The target is an ANR family transcriptional regulator from Enterobacterales.

Target sequence: MKSFSVFQQVATTAARFERTGDFVTAARLWRKAFVISVNPANENWCQVRAQHCENVLRRLTGNVMNSIGGVA

Starting nanobody, numbered sequentially along its chain: QVQLVESGGGSVQAGGSLRLSCAASGYTSSDTDFGWFRQAPGKEREGVAALFPEIGEAYYADSVKGRFTVSLDNAKNTVYLQMNSLKPEDTALYYCAAGPITFDSNGRIRGSRYWGQGTQVTVSA

Backbone model:
Amino acid sequence: MKSFSVFQQVATTAARFERTGDFVTAARLWRKAFVISVNPANENWCQVRAQHCENVLRRLTGNVMNSIGGVA
Amino acid sequence: QVQLVESGGGSVQAGGSLRLSCAASGYTSSDTDFGWFRQAPGKEREGVAALFPEIGEAYYADSVKGRFTVSLDNAKNTVYLQMNSLKPEDTALYYCAAGPITFDSNGRIRGSRYWGQGTQVTVSA
Repeated sequence: MKSFSVFQQVATTAARFERTGDFVTAARLWRKAFVISVNPANENWCQVRAQHCENVLRRLTGNVMNSIGGVA
Repeated sequence: QVQLVESGGGSVQAGGSLRLSCAASGYTSSDTDFGWFRQAPGKEREGVAALFPEIGEAYYADSVKGRFTVSLDNAKNTVYLQMNSLKPEDTALYYCAAGPITFDSNGRIRGSRYWGQGTQVTVSA
């Protein structure tokens, strides 16, 4: 199906950004893949990957905020 | 708010071409997807094309593949639908849409978040 091909391309791109450490872009693309998917297993996988990327971002921003928290 | 304004509709004989435009404003552009949909009288609205700019991919309904091309001019925030080899069955009200593109279980385009008012395309035999 054509929508499955789009899903595969979005998910592959999300994975590539995740592997290279661009978790902002990766999370956005995993969320897009979730919306595109019509398969519950793929939806769950995309949600798990998106959540992981978002958790990494929270730790990174939290670490920055902790490092400068006494200033603000 | 996202605002979408379609233009370029009109009447054309079968075999002719038209180019639809969709001027988009008020949207966050980095992750926005776009779609073209159409609705003929008494028919359900159907998706004809979608554009996923972030990954550089386009999707077309089987009925228009090879004849229609969707594109985006980022500088003008304008989405285009080039329609070639038009047939009478292409007659419909055409809508531009923006936002997350959804698909049904058969892999056909179902919808999006923001919609224009539509532009009429009429193809005579």

All structures and changes in binding described here are computed predictions, not experimental observations.

The first design puts valine in place of Ile55 in the binder's CDR2 and serine in place of Asn106 in CDR3, and the pair is computed to be favorable. Valine lies against the target's Gln9, Val10 and Thr13 just as isoleucine does, so a smaller branched side chain seems enough for this helical patch. Position 106 has no lasting contact before or after. The contacts do not explain the gain or assign it to either edit, and both are carried forward.

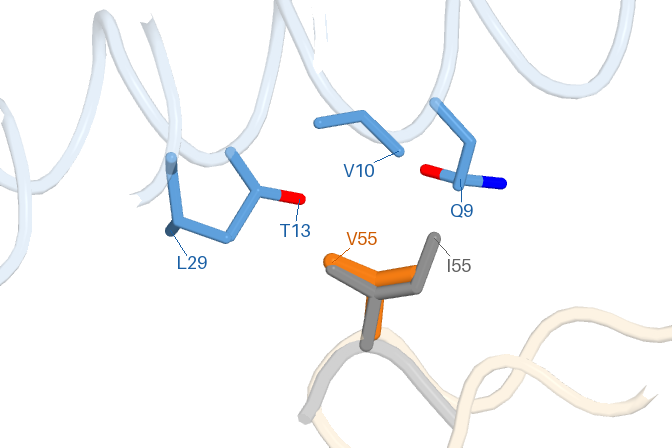
Valine in place of Ile55, with the old side chain gray, the new one orange, and target residues Gln9, Val10, Thr13 and Leu29 blue. In every panel, a dashed line is a polar contact in that particular model; only those that persist from model to model count as bonds in the text.

Phenylalanine in place of Tyr59, in CDR2, gives a poorer predicted binder than the best design so far. The tyrosine rests against the target's Lys2, whereas the variant cannot be placed on the target with confidence. Only a hydroxyl is removed, which hints that a polar group is useful here. Tyr59 stays.

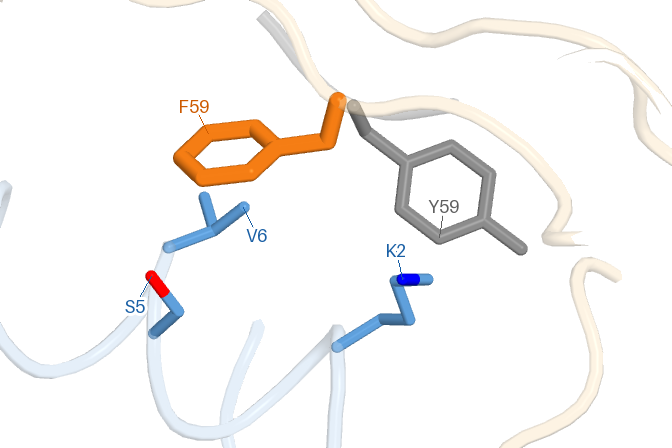
Phenylalanine in place of Tyr59, laid onto the earlier pose, with target residues Lys2, Ser5 and Val6.

With glutamine in place of Tyr59, predicted binding is about the same. Glutamine touches the target's Val6 instead of Lys2. That lysine also loses its salt bridge to the binder's Asp62 and its closeness to the binder's Lys65, so the loss of an attraction and of a repulsion may roughly cancel. The edit is not kept.

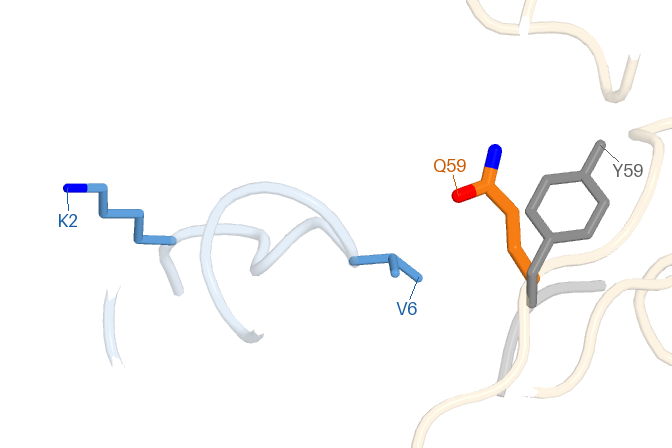
Glutamine in place of Tyr59, with target residues Lys2 and Val6.

Glutamate in place of Asp33 in CDR1, together with alanine in place of Ser105 in CDR3, is computed to be strongly unfavorable. Asp33 lies against the target's Lys32 and forms a salt bridge with it, while Ser105 only grazes the target's Met1 and Val38. The variant has no reliable pose. A longer acid may misplace the charge, but the two edits are not tested separately, and both are dropped.

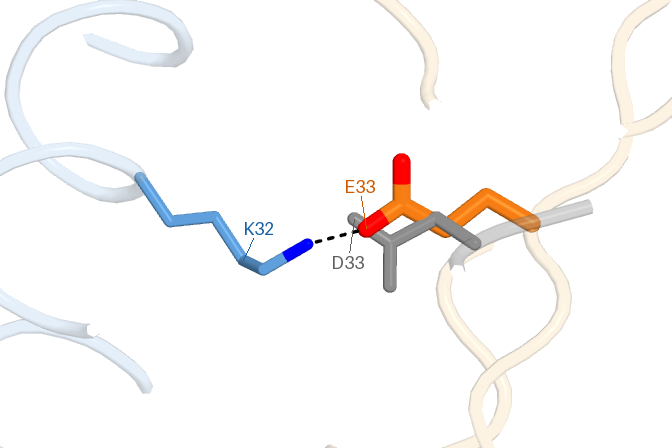
Glutamate in place of Asp33, with target residue Lys32.

The design with threonine in place of Asp31, in CDR1, is a better predicted binder. Threonine gives up the aspartate's salt bridge to the target's Arg28, yet still sits against that residue and keeps the backbone hydrogen bond to the target's Lys32. Packing and backbone contact may matter more here than charge, since a salt bridge does not always repay the cost of shedding water. Thr31 joins the best design so far.

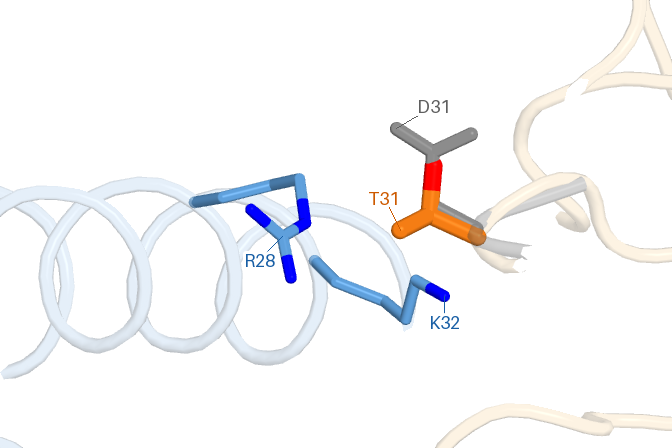
Threonine in place of Asp31, with target residues Arg28 and Lys32.

Aspartate in place of Tyr59 and leucine in place of Phe103, in CDR3, together make a poorer predicted binder. Position 59 shifts its contact from the target's Lys2 to Ser3. Leucine still meets the target's Ile36 but lacks the phenyl ring's contact with Ser3. Two aromatic rings give way to smaller side chains, which may thin the packing, though neither edit can be blamed alone. Neither is retained.

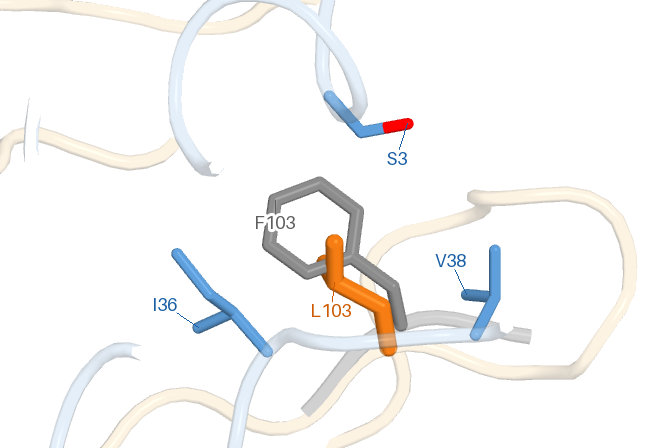
Leucine in place of Phe103, with target residues Ser3, Ile36 and Val38.

Glutamine in place of Glu54, in CDR2, is computed to be highly unfavorable. The glutamate forms salt bridges with both Arg28 and Lys32 of the target and leans on Leu29 in the same helix. With glutamine, no convincing complex emerges. Because the amide has nearly the same shape as the acid, the missing negative charge is the likely cause.

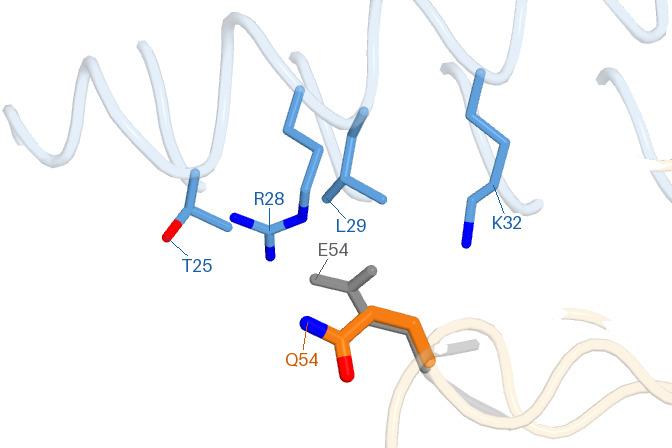
Glutamine in place of Glu54, laid onto the earlier pose, with target residues Thr25, Arg28, Leu29 and Lys32.

Alanine in place of Glu54 yields a much poorer predicted binder, again with an uncertain placement. A methyl group cannot pair with the target's Arg28 and Lys32, and it offers Leu29 less surface. This fits a need for an acid that reaches both basic side chains, and Glu54 remains.

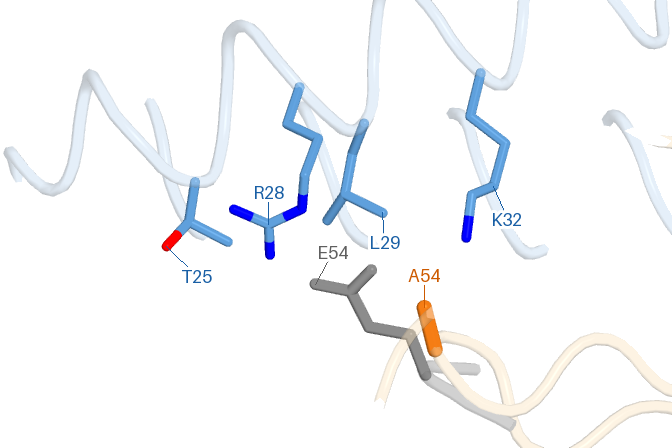
Alanine in place of Glu54, laid onto the earlier pose, with target residues Thr25, Arg28, Leu29 and Lys32.

The next design has valine in place of Glu57, in CDR2, an edit computed to be favorable. This glutamate touches the target's Gln9 but has no salt bridge across the interface. Valine keeps that contact and adds the target's Val6, which the binder's Phe103 now reaches too. A nonpolar side chain probably suits this spot because it extends a small hydrophobic cluster around Val6. Val57 is carried forward.

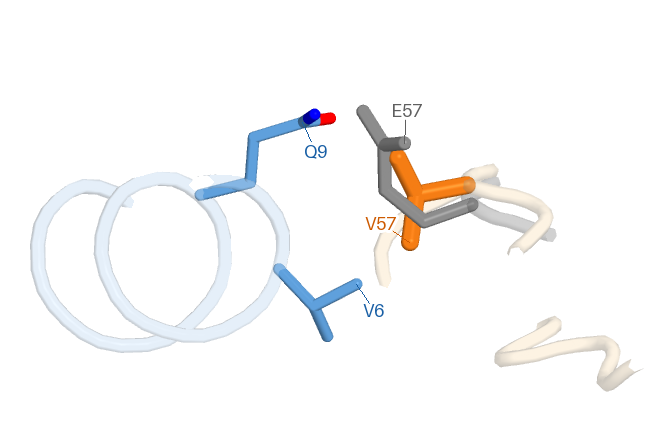
Valine in place of Glu57, with target residues Val6 and Gln9.

With tyrosine in place of Glu54, the design is a far poorer predicted binder than the best design so far. The nanobody adopts a different pose, in which the tyrosine lies against the target's Val24 and Arg28, and the glutamate's two salt bridges are gone. Aromatic bulk apparently cannot stand in for the charge, and the edit is discarded.

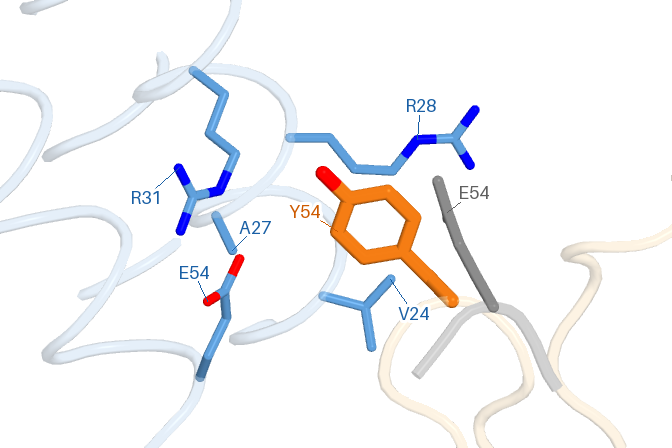
Tyrosine in place of the binder's Glu54, with the old binder laid onto the new pose and the target's Val24, Ala27, Arg28, Arg31 and its own Glu54 drawn.

Asparagine in place of Gly56 in CDR2, combined with proline in place of Ile109 in CDR3, leaves predicted binding essentially unchanged. Neither position holds a consistent contact with the target in either form. Elsewhere, the binder's Gly107 gains a backbone-to-backbone hydrogen bond with the target's Ser3, while Phe103 loses the target's Val6. These indirect shifts may offset each other, and the pair is left out.

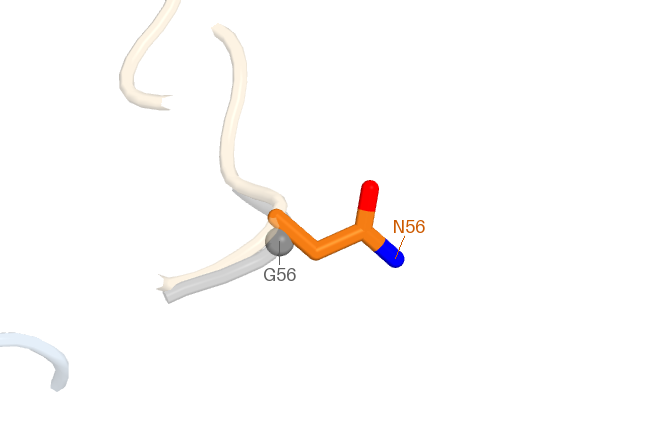
Asparagine in place of Gly56, with no target residue close enough to draw.

Proline in place of Ile109, taken alone, is computed to be about neutral. Neither residue engages the target, and the loop seems to tolerate proline's restricted backbone at this point without profiting from it. The best design so far keeps its isoleucine.

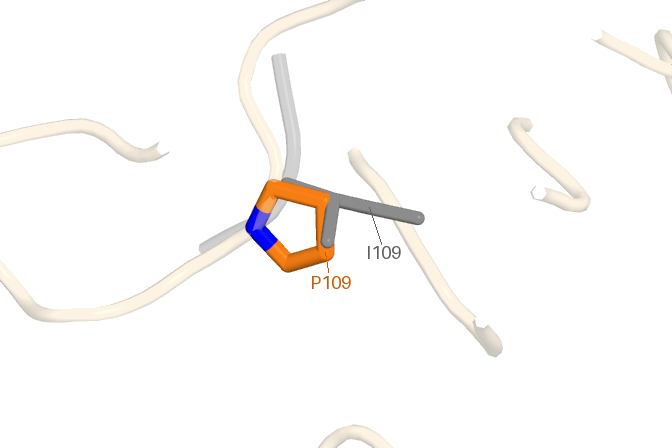
Proline in place of Ile109, with no target residue near enough to show.

Tyrosine in place of Phe103 is computed to be strongly unfavorable. Phenylalanine touches the target's Ser3, Val6 and Ile36, and tyrosine keeps Ser3 and Ile36 but loses Val6. The added hydroxyl may be hard to accommodate among nonpolar side chains, through crowding or the cost of burying a polar group. The lost contact alone hardly explains so large a drop. Phe103 stays.

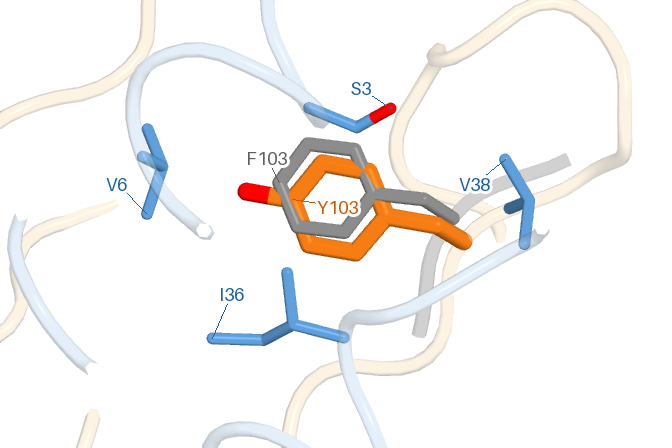
Tyrosine in place of Phe103, with target residues Ser3, Val6, Ile36 and Val38.

Isoleucine in place of Val57 and isoleucine in place of Gly107, in CDR3, produce a better predicted binder. Position 57 keeps its contacts with the target's Val6 and Gln9. Where Gly107 only brushes the target's Met1 and Ser3, Ile107 settles against Phe4, a plausible source of extra hydrophobic packing. The binder's Tyr59 also gains contact with the target's Val6 as Phe103 loses it. Both edits are carried forward, though this design alone cannot separate their effects.

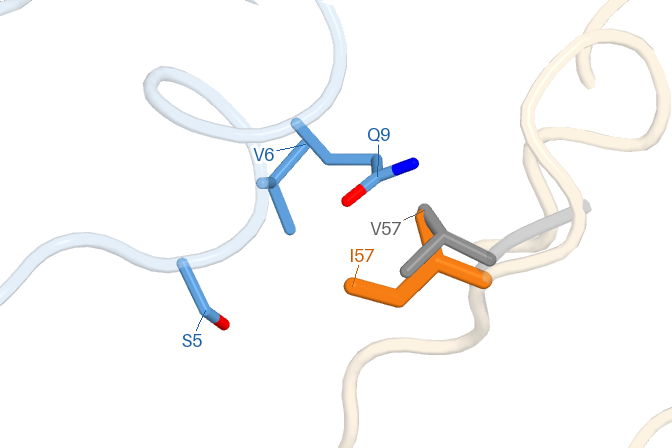
Isoleucine in place of Val57, with target residues Ser5, Val6 and Gln9.

Putting valine back in place of Ile57 makes no appreciable difference to predicted binding. Either side chain reaches the target's Val6 and Gln9. Because Ile107 is still present, this comparison suggests that the preceding gain comes mainly from position 107 and that the extra carbon at 57 adds little. The best design so far retains Ile57.

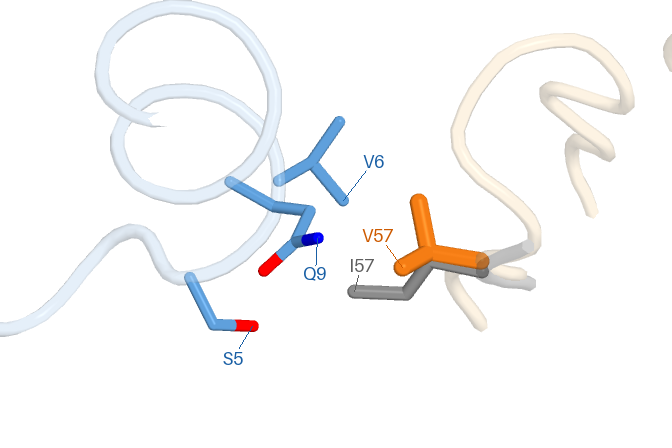
Valine in place of Ile57, with target residues Ser5, Val6 and Gln9.

Glutamine in place of Tyr59, made in the current background, gives a much poorer predicted binder. Tyr59 now rests on the target's Val6 instead of Lys2, and the variant has no dependable pose. The same edit is neutral in the earlier background, so the ring may have become more important as the packing around it changed. Tolerance of an edit need not survive other edits, and Tyr59 is kept.

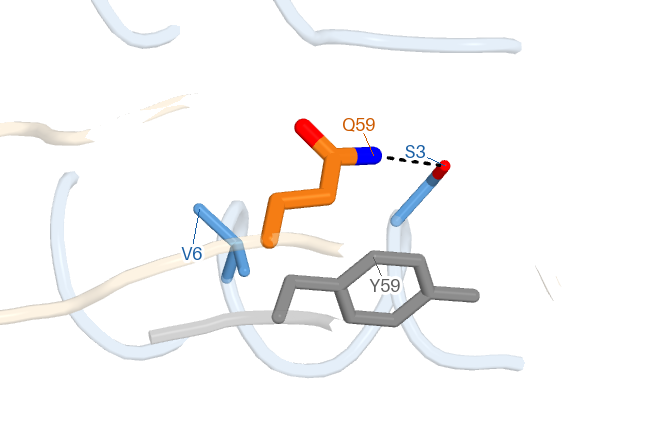
Glutamine in place of Tyr59, with target residues Ser3 and Val6.

Predicted binding holds level with serine in place of Thr31. Serine preserves both the contact with the target's Arg28 and the backbone hydrogen bond to Lys32. Threonine's methyl group therefore looks dispensable, but with nothing gained, Thr31 stays.

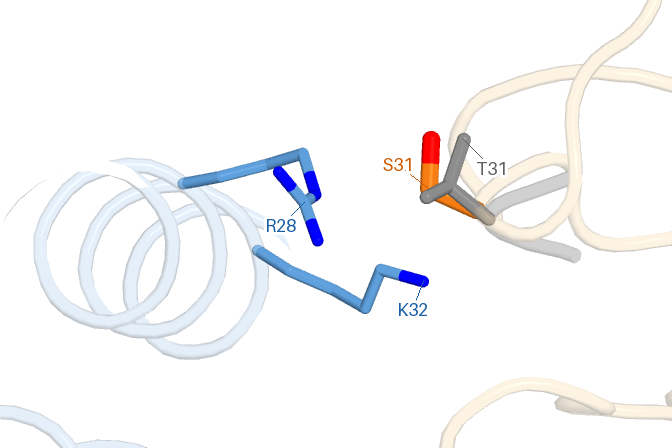
Serine in place of Thr31, with target residues Arg28 and Lys32.

A design with glutamine in place of Tyr59 and leucine in place of Phe103 is a far poorer predicted binder. In the best design so far, Tyr59 covers the target's Val6, and Phe103 meets its Phe4 and Ile36. Without the two rings, the complex cannot be modelled confidently. Glutamine at 59 causes a large drop by itself in this background, so the result says little about leucine. Both edits are dropped.

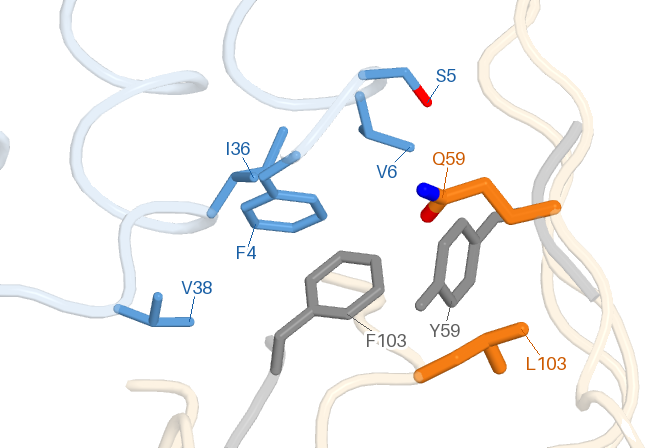
Glutamine in place of Tyr59 and leucine in place of Phe103, laid onto the earlier pose, with target residues Phe4, Ser5, Val6, Ile36 and Val38.

Valine in place of Pro100 and leucine in place of Ile109, both in CDR3, are together computed to be highly unfavorable. Position 100 only skims the target's Val35 either way, and position 109 still has no stable contact. The losses appear elsewhere, as the binder's Asp33 stops packing against the target's Lys32 and the binder's Phe52 parts from Ile36. Proline may hold the loop in a shape that supports these contacts, although leucine's share is untested. Neither edit is kept.

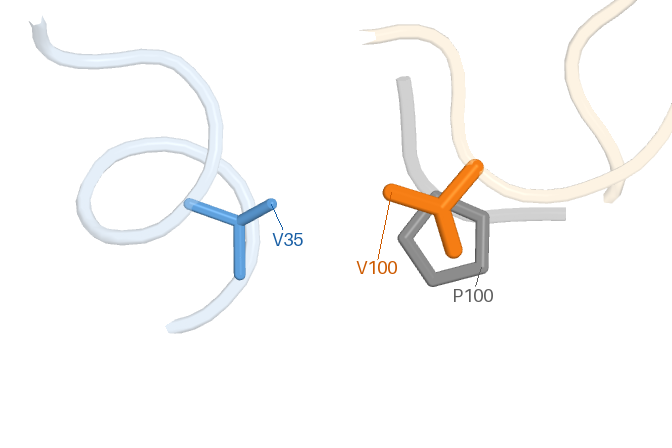
Valine in place of Pro100, with target residue Val35.

The best design overall has threonine in place of Asp31, valine in place of Ile55, isoleucine in place of Glu57, serine in place of Asn106 and isoleucine in place of Gly107. It is a far better predicted binder than the starting nanobody, and its interface is modelled with moderate confidence.

Final sequence: QVQLVESGGGSVQAGGSLRLSCAASGYTSSTTDFGWFRQAPGKEREGVAALFPEVGIAYYADSVKGRFTVSLDNAKNTVYLQMNSLKPEDTALYYCAAGPITFDSSIRIRGSRYWGQGTQVTVSA

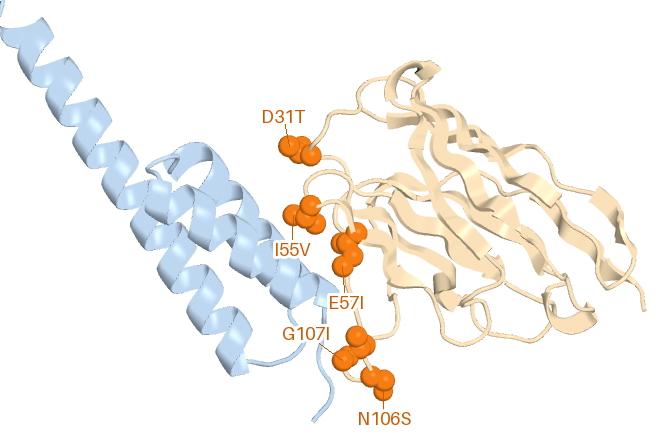
The whole final complex, with the target pale blue, the binder pale orange and the side chains that differ from the start as orange spheres.

The predictions favor a binder that brings acids to the target's Arg28 and Lys32 and nonpolar side chains to its Phe4, Val6 and Ile36. On the charged side, the binder's Glu54 pairs with both basic residues, and all three uncharged replacements are strongly unfavorable. Asp33 adds a salt bridge to the target's Lys32 and is best left alone, although its replacement is tested only in a pair. Binder position 31 does well with a small neutral residue, threonine or serine.

On the nonpolar side, the predictions favor valine or isoleucine over glutamate at binder position 57, and isoleucine at 107 against the target's Phe4. Valine suffices at 55, and the unedited Phe52 spans the target's Val6 and Ile36. The two aromatic residues are not interchangeable, with tyrosine preferred at binder position 59 and phenylalanine at 103. The edits to avoid are removing the charge at 54, adding a hydroxyl at 103 and replacing Tyr59 once it rests on the target's Val6. The binder's Pro100 also deserves caution, because it may support the interface while making almost no contact itself.